The target is a phosphoglycerate mutase family protein from Bacillales, possibly one domain of it: MKVALVRHYKVNKGLPENHRLSTNELVAWFQEYDESDITYGETDLNNIEWKRCFSSDMPRAHKTAKHIYKQEITLLPELREIPMPIIPLKFKLPFILWALLFRISGLINKQARKDMAETKRKVAAVLDRAISESEDDLLIVSHGGIMKFMRKELIKRGFKGPRFDIAVNGKLYLFEKQ
The starting binder is a minibinder of 65 residues: SFSKKEKKILARLYIILKAYFDGIPDDNNPDIRKAKKIVAGEGGTLEEDNKIITSILRKVAEDIL

Predicted starting complex, target first:
Amino acid sequence: MKVALVRHYKVNKGLPENHRLSTNELVAWFQEYDESDITYGETDLNNIEWKRCFSSDMPRAHKTAKHIYKQEITLLPELREIPMPIIPLKFKLPFILWALLFRISGLINKQARKDMAETKRKVAAVLDRAISESEDDLLIVSHGGIMKFMRKELIKRGFKGPRFDIAVNGKLYLFEKQ
Amino acid sequence: SFSKKEKKILARLYIILKAYFDGIPDDNNPDIRKAKKIVAGEGGTLEEDNKIITSILRKVAEDIL
Repeated sequence: MKVALVRHYKVNKGLPENHRLSTNELVAWFQEYDESDITYGETDLNNIEWKRCFSSDMPRAHKTAKHIYKQEITLLPELREIPMPIIPLKFKLPFILWALLFRISGLINKQARKDMAETKRKVAAVLDRAISESEDDLLIVSHGGIMKFMRKELIKRGFKGPRFDIAVNGKLYLFEKQ
Repeated sequence: SFSKKEKKILARLYIILKAYFDGIPDDNNPDIRKAKKIVAGEGGTLEEDNKIITSILRKVAEDIL
């Protein structure tokens, strides 16, 4: 069985220009980010006939999936990116420090730890469903953060595949189990 | 730009983050090696270390988008 992971194409809204952002400005920035279109590219599907496609239901992922896969796509909220915690600070931070704070909060903040644990459970449930329903090869379109948990779960289940630090947008990462 | 104290704190947090998300840190990862040198006080100039810290934090930021 083959499972491919693809990170959605890059969103047209880039990183803020190193300006300091308040919590409210950051929330507004992400609302605009979530509404922004993607830059379509090409994805090498490795000459494999992918018989199934699961995709995050977030617009950036669904649009990517529709671009690279021309048959029925199963939309799964379980494949959404790791939730961004709202951290109320009285001062502004550059975006790159907010990003670090969000990831570190998943280790120390009670709600953020629950969100991380829930993401891990959702990844396991998606893979359980994928394996129980068919032996057909599966294309999964999702997000950079959750793909790290998906890779770990695939390796735990005996799949072999590449390591990645930061998944390249629109690149296919192939995992195989004999 | 980061102070001498701030760069060490940020480098430590990056190492912790990589251990959690990627499992046991891979010492062959150049970014982890650079962060460890900064934590140990074995980095370059403050300007060189700030460039390294900014680069690794941008990668963290890109990964959440």

The site on the target is mostly greasy. Its helices offer Trp29, Phe30, Tyr33, Phe95, Ile96, Leu97, Ala99, Leu100 and Leu107, and the loop residue Leu15 lies close by. Around this patch sit charges: Arg7, Arg103, Lys148 and Lys152 are positive, Asp165 negative.

The binder meets the site with its first and third helices. From helix 1, Leu10, Leu13, Leu17, Tyr20 and Phe21 face the target. From helix 3 come Leu57, Val60, Ala61, Asp63 and Ile64, and the chain ends with Leu65 among the target's Leu15, Trp29, Phe30, Tyr33 and Phe95. Binder Lys18 pairs with the target's Asp165, and binder Asp63 with its Lys148.

Everything below, shapes and outcomes alike, comes from computed structures judged at the binding interface, not from measurements, so whether any of these designs really binds is unknown. Each variant is compared with the reference, the best design so far.

## Valine 60

What does one extra carbon do in the middle of helix 3, in the mutation valine 60 to isoleucine? Predicted binding is weaker, and the starting design stays the reference. Val60 rests on the target's Ala99. Ile60 keeps that contact and adds Leu100, while binder Leu17 picks up the target's Leu107. More contact does not help here; perhaps the larger side chain is a tight fit against the helix.

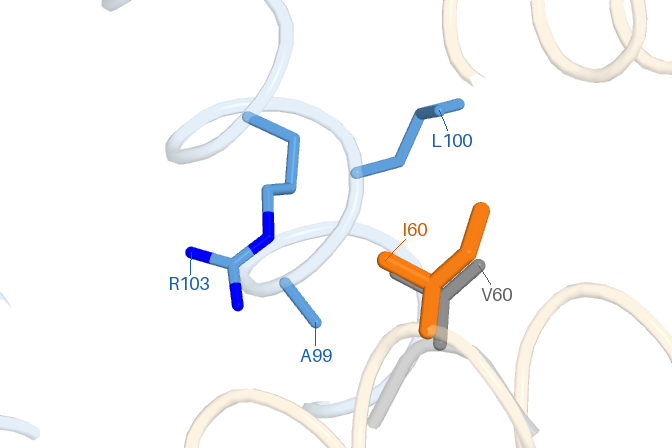
Valine 60 to isoleucine, old side chain gray and new one orange, near the target's Ala99, Leu100 and Arg103 in blue. Only one of the repeated predictions is pictured each time, with dashes for its possible hydrogen bonds; the description keeps to bonds found in a majority of the models.

## Positions 13, 58, 60 and 65

Can four positions change together: leucine 13 to lysine, arginine 58 to leucine, valine 60 to threonine and leucine 65 to phenylalanine? By the model, this variant is far less likely to bind, and the reference is unchanged. Leu13 touched the target's Leu100 and Ile104; Lys13 holds nothing steadily. Thr60 leaves Ala99 and only grazes Ile166. Leu58 gains Leu15 and Ile96, and Phe65 still meets Trp29, Phe30 and Phe95, but its backbone hydrogen bonds to His8 and Tyr33 are gone. The whole binder shifts, and Phe2, Leu10 and Leu17 lose their contacts. Two greasy side chains made polar may contribute, though the mutations cannot be separated.

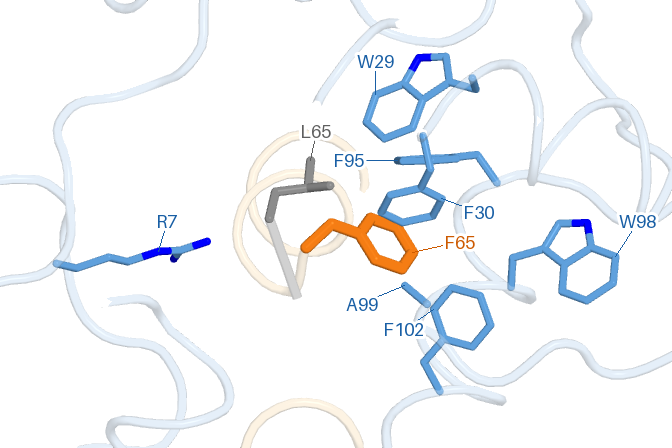
Leucine 65 to phenylalanine, near the target's Trp29, Phe30, Phe95, Ala99 and Phe102.

## Aspartate 63

Near the end of helix 3, does the negative charge matter, or would a ring do, as in aspartate 63 to histidine? Predicted binding is much weaker, so aspartate stays. Asp63 forms a salt bridge with the target's Lys148 and touches Ile166. His63 still touches both residues, but the salt bridge is lost. Elsewhere, Tyr20 loses its backbone hydrogen bond to Lys152, and Ile64 leaves Phe95. The likely reason is charge: histidine cannot supply the negative partner that a lysine favors.

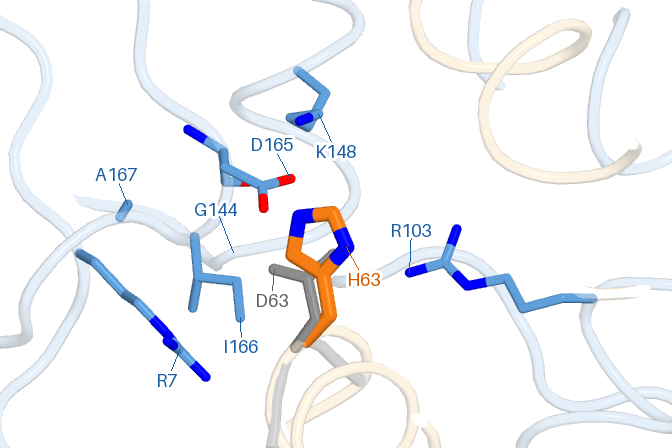
Aspartate 63 to histidine, near the target's Arg103, Lys148 and Ile166.

## Leucine 17

What if a large side chain on helix 1 is cut back, leucine 17 to alanine? This variant is more likely to bind, by the model, and it becomes the new reference. Both Leu17 and Ala17 lie against the target's Arg103. The larger changes are next door: the side chain of binder Tyr20 now hydrogen-bonds to the backbone of the target's Gly106 and touches Gly106 and Met116. In exchange, Tyr20's backbone bond to Lys152 and Ala61's contact with Ile96 disappear. A smaller residue at 17 may give the tyrosine room to settle.

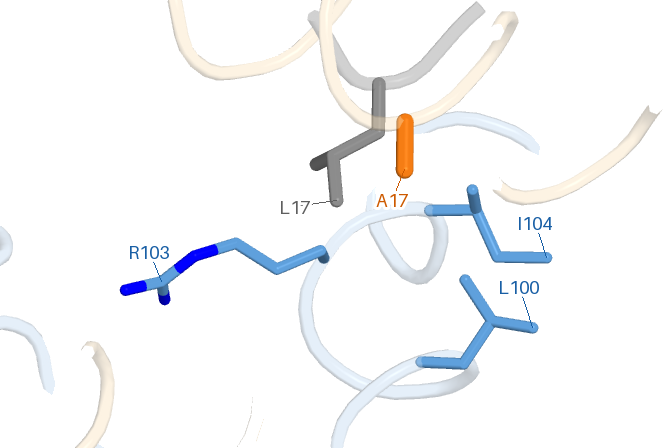
Leucine 17 to alanine, near the target's Leu100, Arg103 and Ile104.

## Leucine 13

With Ala17 in place, does helix 1 need a greasy residue at 13, or will leucine 13 to asparagine serve? Predicted binding is about the same, and the reference keeps its leucine. Leu13 rests on the target's Leu100, and so does Asn13. The two side chains are similar in size, which may be why the polar one is tolerated.

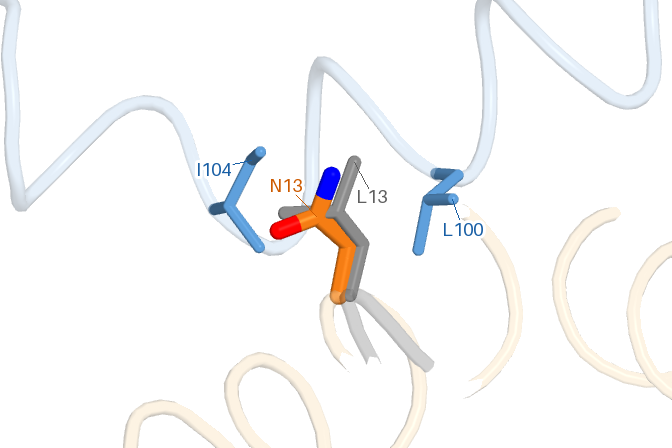
Leucine 13 to asparagine, near the target's Leu100 and Ile104.

## Positions 2, 10, 17 and 65

How does the design take phenylalanine 2 to glycine, leucine 10 to valine, alanine 17 to phenylalanine and leucine 65 to isoleucine, all at once? Predicted binding is far weaker, and none of the four is kept. Phe2 and Leu10 both covered the target's Leu97; Gly2 touches nothing steadily, and Val10 only brushes Leu100. Phe17 reaches Leu100 as well as Arg103, and Ile65 keeps every contact Leu65 had. Meanwhile Leu13 leaves Leu100 and Asp22 leaves Lys148. Smaller side chains at 2 and 10 probably leave Leu97 exposed, but no single mutation can be blamed.

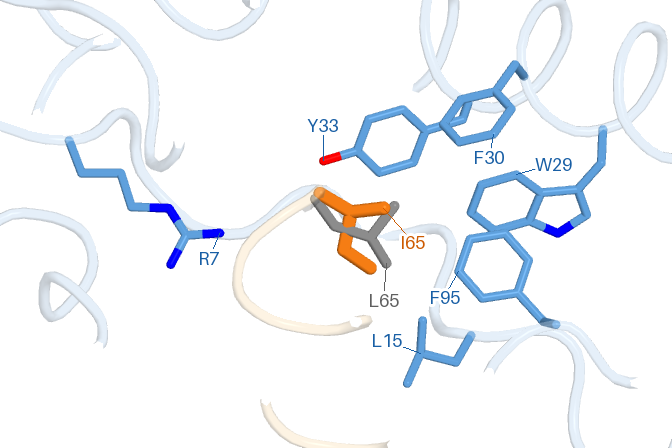
Leucine 65 to isoleucine, near the target's Leu15, Trp29, Phe30, Tyr33 and Phe95.

## Positions 18, 22, 63 and 65

What follows when charges are rearranged, with lysine 18 to valine, aspartate 22 to phenylalanine, aspartate 63 to glutamate and leucine 65 to arginine? The variant is far less likely to bind, by the model, which no longer finds a placement it trusts; the reference stands. There, Lys18 pairs with the target's Asp165, Asp22 with Lys148, and Asp63 with both Arg103 and Lys148, while Leu65 fills its greasy pocket. Losing two charges that have partners and placing a new one among greasy residues could plausibly cost a great deal, although the shares are unknown.

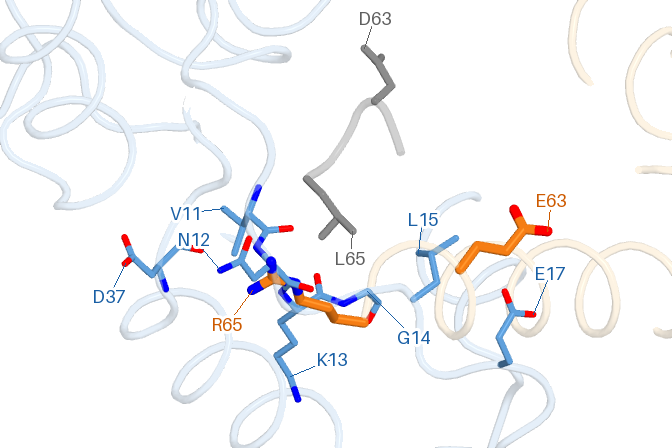
Leucine 65 to arginine and aspartate 63 to glutamate, laid onto the earlier design's pose, near the target's Leu15, Glu17 and Asp37.

## Positions 19, 46, 58 and 65

Is a polar residue at the chain's end acceptable when alanine 19 to lysine, leucine 46 to valine, arginine 58 to tyrosine and leucine 65 to glutamine arrive together? Predicted binding hardly moves, and the reference is retained. Gln65 keeps the backbone hydrogen bonds to the target's His8 and Tyr33 and still touches Trp29, Tyr33 and Phe95, but gives up Leu15 and Phe30. Arg58 had a salt bridge with the target's Glu17; Tyr58 lies on Leu15 and Ile96 instead. Positions 19 and 46 have no steady contact before or after. The aromatic ring at 58 may offset what is lost at 65, but the group hides any such balance.

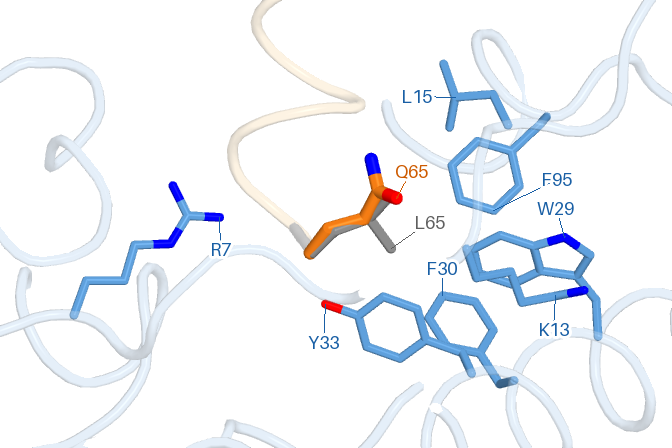
Leucine 65 to glutamine, near the target's Leu15, Trp29, Phe30, Tyr33 and Phe95.

## Leucine 57

Would a bigger greasy side chain grip better at the start of helix 3's contact face, with leucine 57 to phenylalanine? No: predicted binding is much weaker, and leucine remains. Leu57 sits on the target's Ile96 and Leu100. Phe57 touches both and adds Leu97, yet binder Phe2 and Leu10 lose their own hold on Leu97. The ring is probably too bulky, taking space its neighbors need.

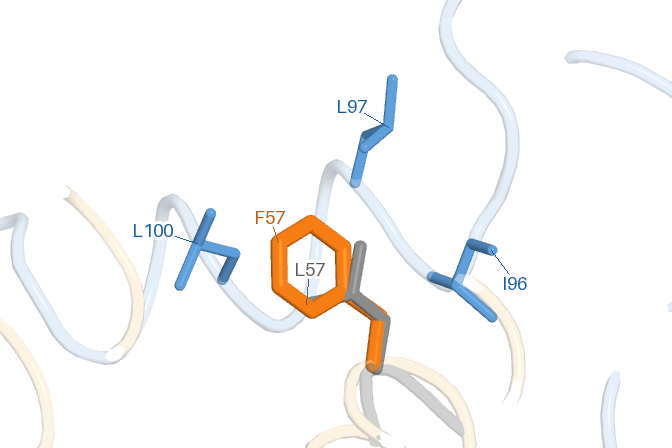
Leucine 57 to phenylalanine, near the target's Ile96, Leu97 and Leu100.

## Positions 18, 21, 22 and 58

Can the charged end of helix 1 be rebuilt with lysine 18 to tyrosine, phenylalanine 21 to methionine, aspartate 22 to glutamate and arginine 58 to lysine? Overall the variant is about as likely to bind, by the model, so the reference does not change. Tyr18 swaps Lys18's salt bridge with the target's Asp165 for a hydrogen bond. Met21 stays on Arg103, Lys148 and Phe149 but leaves Ile82, Met116 and Gly145. Glu22 keeps the salt bridge with Lys148, and Lys58 no longer pairs with Glu17. Preserving the negative charge at 22 may help the group hold level.

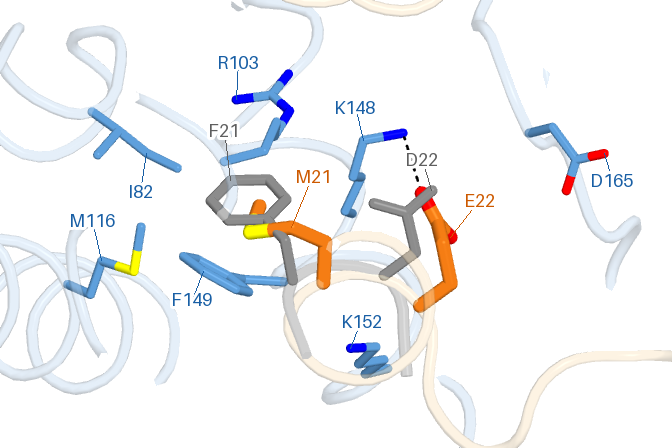
Phenylalanine 21 to methionine and aspartate 22 to glutamate, near the target's Arg103, Met116, Lys148 and Phe149.

## Alanine 61

Helix 3 has a small residue facing the target; can it be smaller still, alanine 61 to glycine? Predicted binding is far weaker, and alanine stays. Ala61 touches the target's Leu15 and Phe95. With Gly61 the model gives no placement it trusts, so there are no new contacts to read. Glycine lacks a side chain and makes helices more flexible, and either could be the cause.

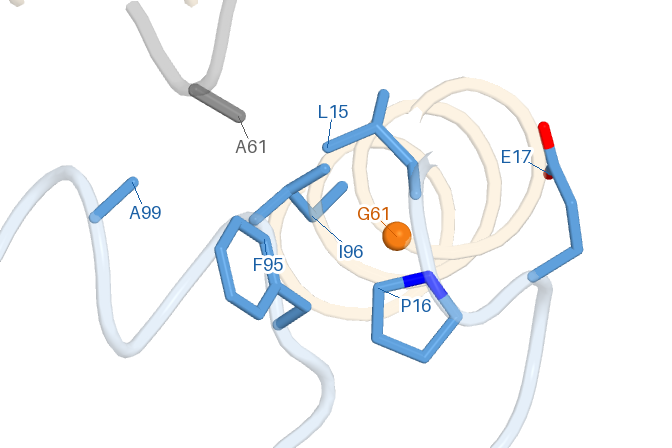
Alanine 61 to glycine, laid onto the earlier design's pose, near the target's Leu15, Phe95 and Ile96.

## Leucine 57, a second time

Does a smaller, more polar ring fare differently at this position, in leucine 57 to histidine? The variant is much less likely to bind, by the model, and the reference keeps Leu57. The old contacts are again the target's Ile96 and Leu100; for His57 no reliable placement emerges. A polar ring suits a greasy surface poorly, and like phenylalanine it lacks leucine's compact, branched shape.

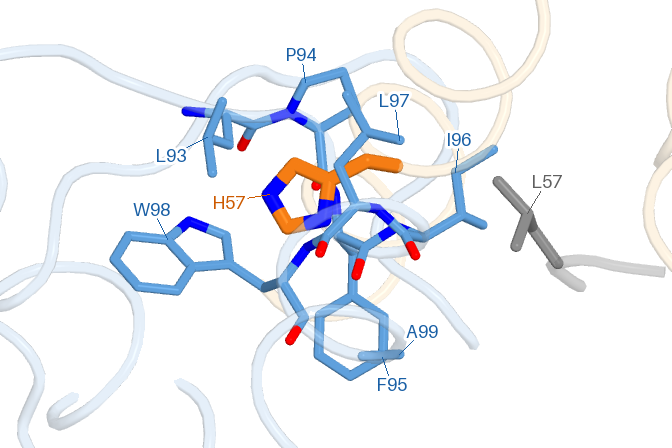
Leucine 57 to histidine, laid onto the earlier design's pose, near the target's Ile96, Leu97 and Ala99.

## Lysine 18

What does lysine 18 to tyrosine do without companions? Predicted binding falls a long way, so lysine is kept. Lys18 pairs with the target's Asp165, despite sitting near the like-charged Lys148. Tyr18 hydrogen-bonds to Asp165 and touches it, but the salt bridge is gone. Further off, Phe2 leaves Leu97, Tyr20 loses its bond to Gly106, and Leu65 leaves Leu15. Loss of the positive charge is a likely factor. The same mutation came through level in the earlier group of four, so its cost seems to depend on its surroundings.

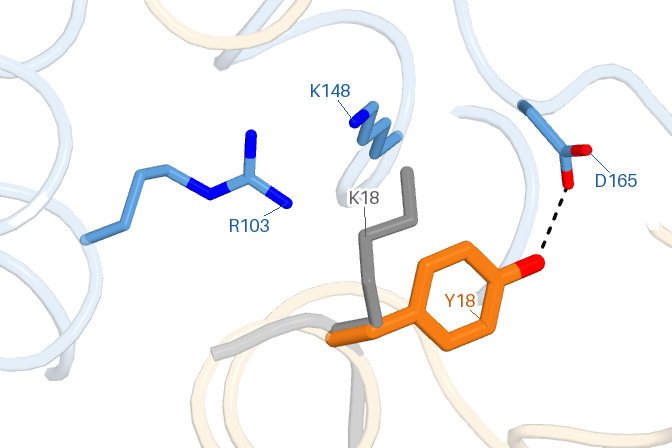
Lysine 18 to tyrosine, near the target's Arg103, Lys148 and Asp165.

## Isoleucine 24

Does a loop residue with no steady target contact matter, as in isoleucine 24 to methionine? Predicted binding is much weaker, and isoleucine remains. Met24 makes no steady contact either. The one recorded difference lies elsewhere: Asp63 loses its backbone hydrogen bond to the target's Arg7. The contacts do not explain so large a drop.

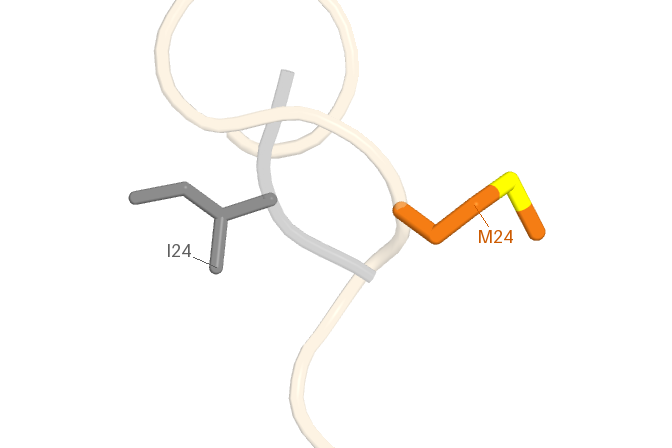
Isoleucine 24 to methionine, the old binder laid onto the new pose, with no target residue close enough to be drawn.

## Positions 22, 23, 29 and 58

What becomes of the loop after helix 1 with aspartate 22 to alanine, glycine 23 to aspartate, asparagine 29 to arginine and arginine 58 to histidine? The variant is far less likely to bind, by the model, and the reference carries on. In the reference, Asp22 pairs with the target's Lys148, Gly23 grazes Lys152, Asn29 hydrogen-bonds to Asp165, and Arg58 pairs with Glu17. The variant has no trusted placement to compare. Removing the charge at 22 may weaken the hold on Lys148, but the other three mutations could matter as much.

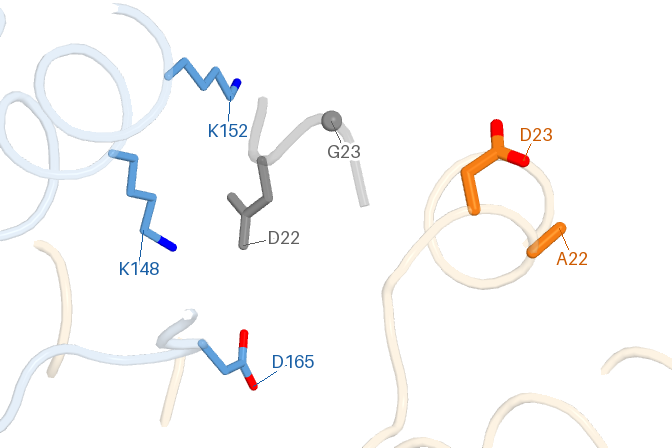
Aspartate 22 to alanine and glycine 23 to aspartate, laid onto the earlier design's pose, near the target's Lys148, Lys152 and Asp165.

## Isoleucine 52

On helix 3, away from the target, does isoleucine 52 to threonine register at all? Predicted binding is essentially level, and the reference is not replaced. Neither Ile52 nor Thr52 has a steady target contact, which fits the flat result.

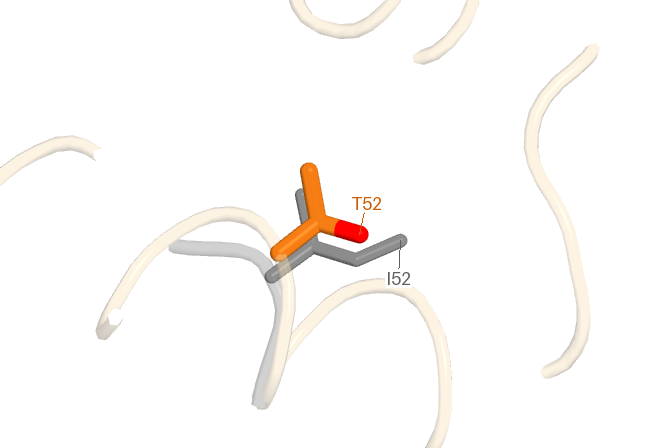
Isoleucine 52 to threonine, with no target residue close enough to be drawn.

## Positions 16, 57, 61 and 62

Do mild swaps on helix 3 survive beside a proline in helix 1: isoleucine 16 to proline, leucine 57 to methionine, alanine 61 to serine and glutamate 62 to aspartate? Predicted binding is far weaker, and all four are dropped. Ile16 only grazed the target's Ile104 and Leu107, Leu57 and Ala61 held their greasy contacts, and Glu62's backbone bonded to Arg7. No trusted placement remains. Proline commonly disrupts helices, so it is a strong suspect, though not an isolated one.

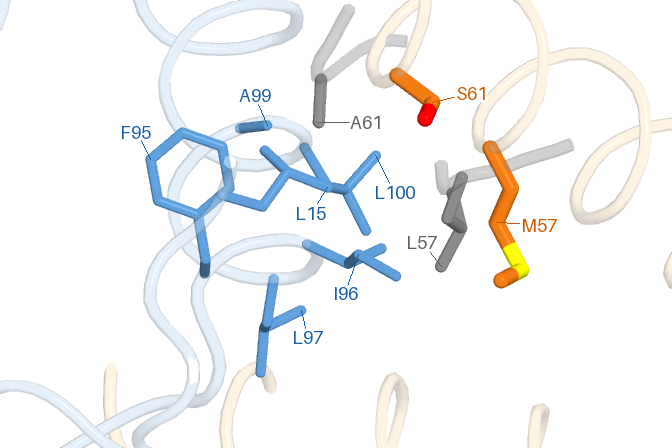
Alanine 61 to serine and leucine 57 to methionine, near the target's Leu15, Phe95, Ile96 and Leu100.

## Positions 7, 10, 25 and 58

What does the model make of lysine 7 to leucine, leucine 10 to phenylalanine, proline 25 to threonine and arginine 58 to glutamate? Predicted binding is stronger, and all four mutations enter the reference. Phe10 stays on the target's Leu97, as Leu10 did. Glu58 gives up the salt bridge with Glu17 and only grazes Leu15 and Ile96. Leu7 and Thr25 have no steady contact, but neighboring Ile24 now touches Asp165. A larger aromatic side chain at 10 may cover Leu97 better; the gain still belongs to the group.

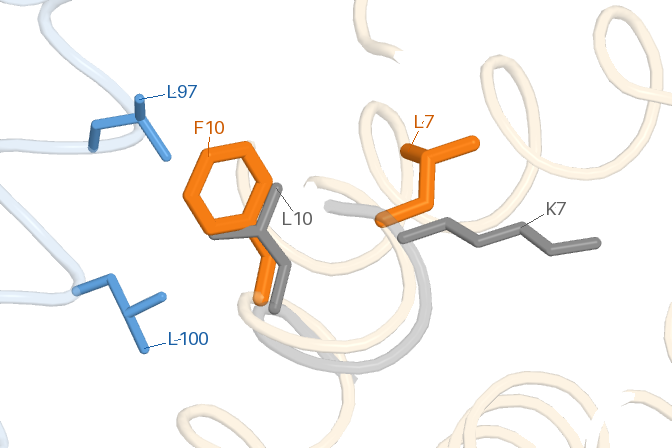
Leucine 10 to phenylalanine and lysine 7 to leucine, near the target's Leu97 and Leu100.

## The final design

That last reference is the best design overall, with predicted binding far stronger than the start's. It carries leucine 17 to alanine plus the four mutations just described: SFSKKELKIFARLYIIAKAYFDGITDDNNPDIRKAKKIVAGEGGTLEEDNKIITSILEKVAEDIL

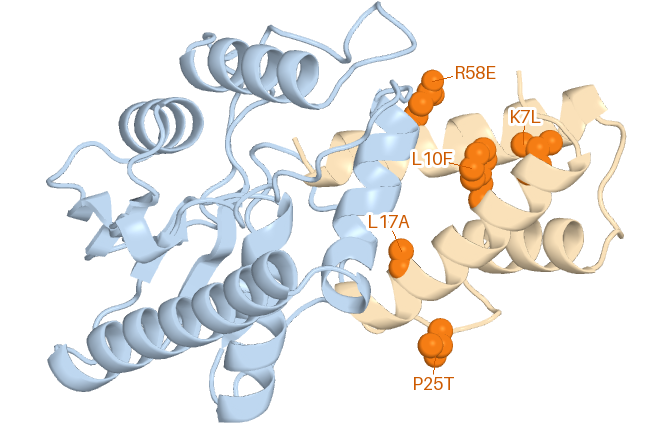
The whole final complex, target pale blue and binder pale orange, with the side chains that differ from the start as orange spheres.

## What this target wants from a binder

The predictions favor a greasy face with charges at its edge. On helix 3, keep leucine at 57: phenylalanine and histidine each cost a lot alone. Keep alanine at 61, where glycine fails, and valine at 60, where even isoleucine is worse. On helix 1, a small residue at 17 is favored beside Tyr20, while 13 accepts asparagine as well as leucine. Phenylalanine at 2 and 10 suits the target's Leu97, though only grouped mutations tested those positions.

For charge, the predictions favor aspartate at 63, facing Arg103 and Lys148, and a negative residue at 22, although 22 was changed only in groups. Lysine at 18 suits Asp165; tyrosine there is costly alone but was tolerated in one group. The salt bridge from 58 to Glu17 looks dispensable.

At 65, leucine fits the greasy pocket. Glutamine passed in one group, while groups with phenylalanine, isoleucine or arginine did badly, so the rule there is unsettled. Avoid extra bulk at 57 and 60, loss of charge at 63, and, more tentatively, proline within helix 1. Treat Ile24 with care too: a residue without steady contacts can still matter.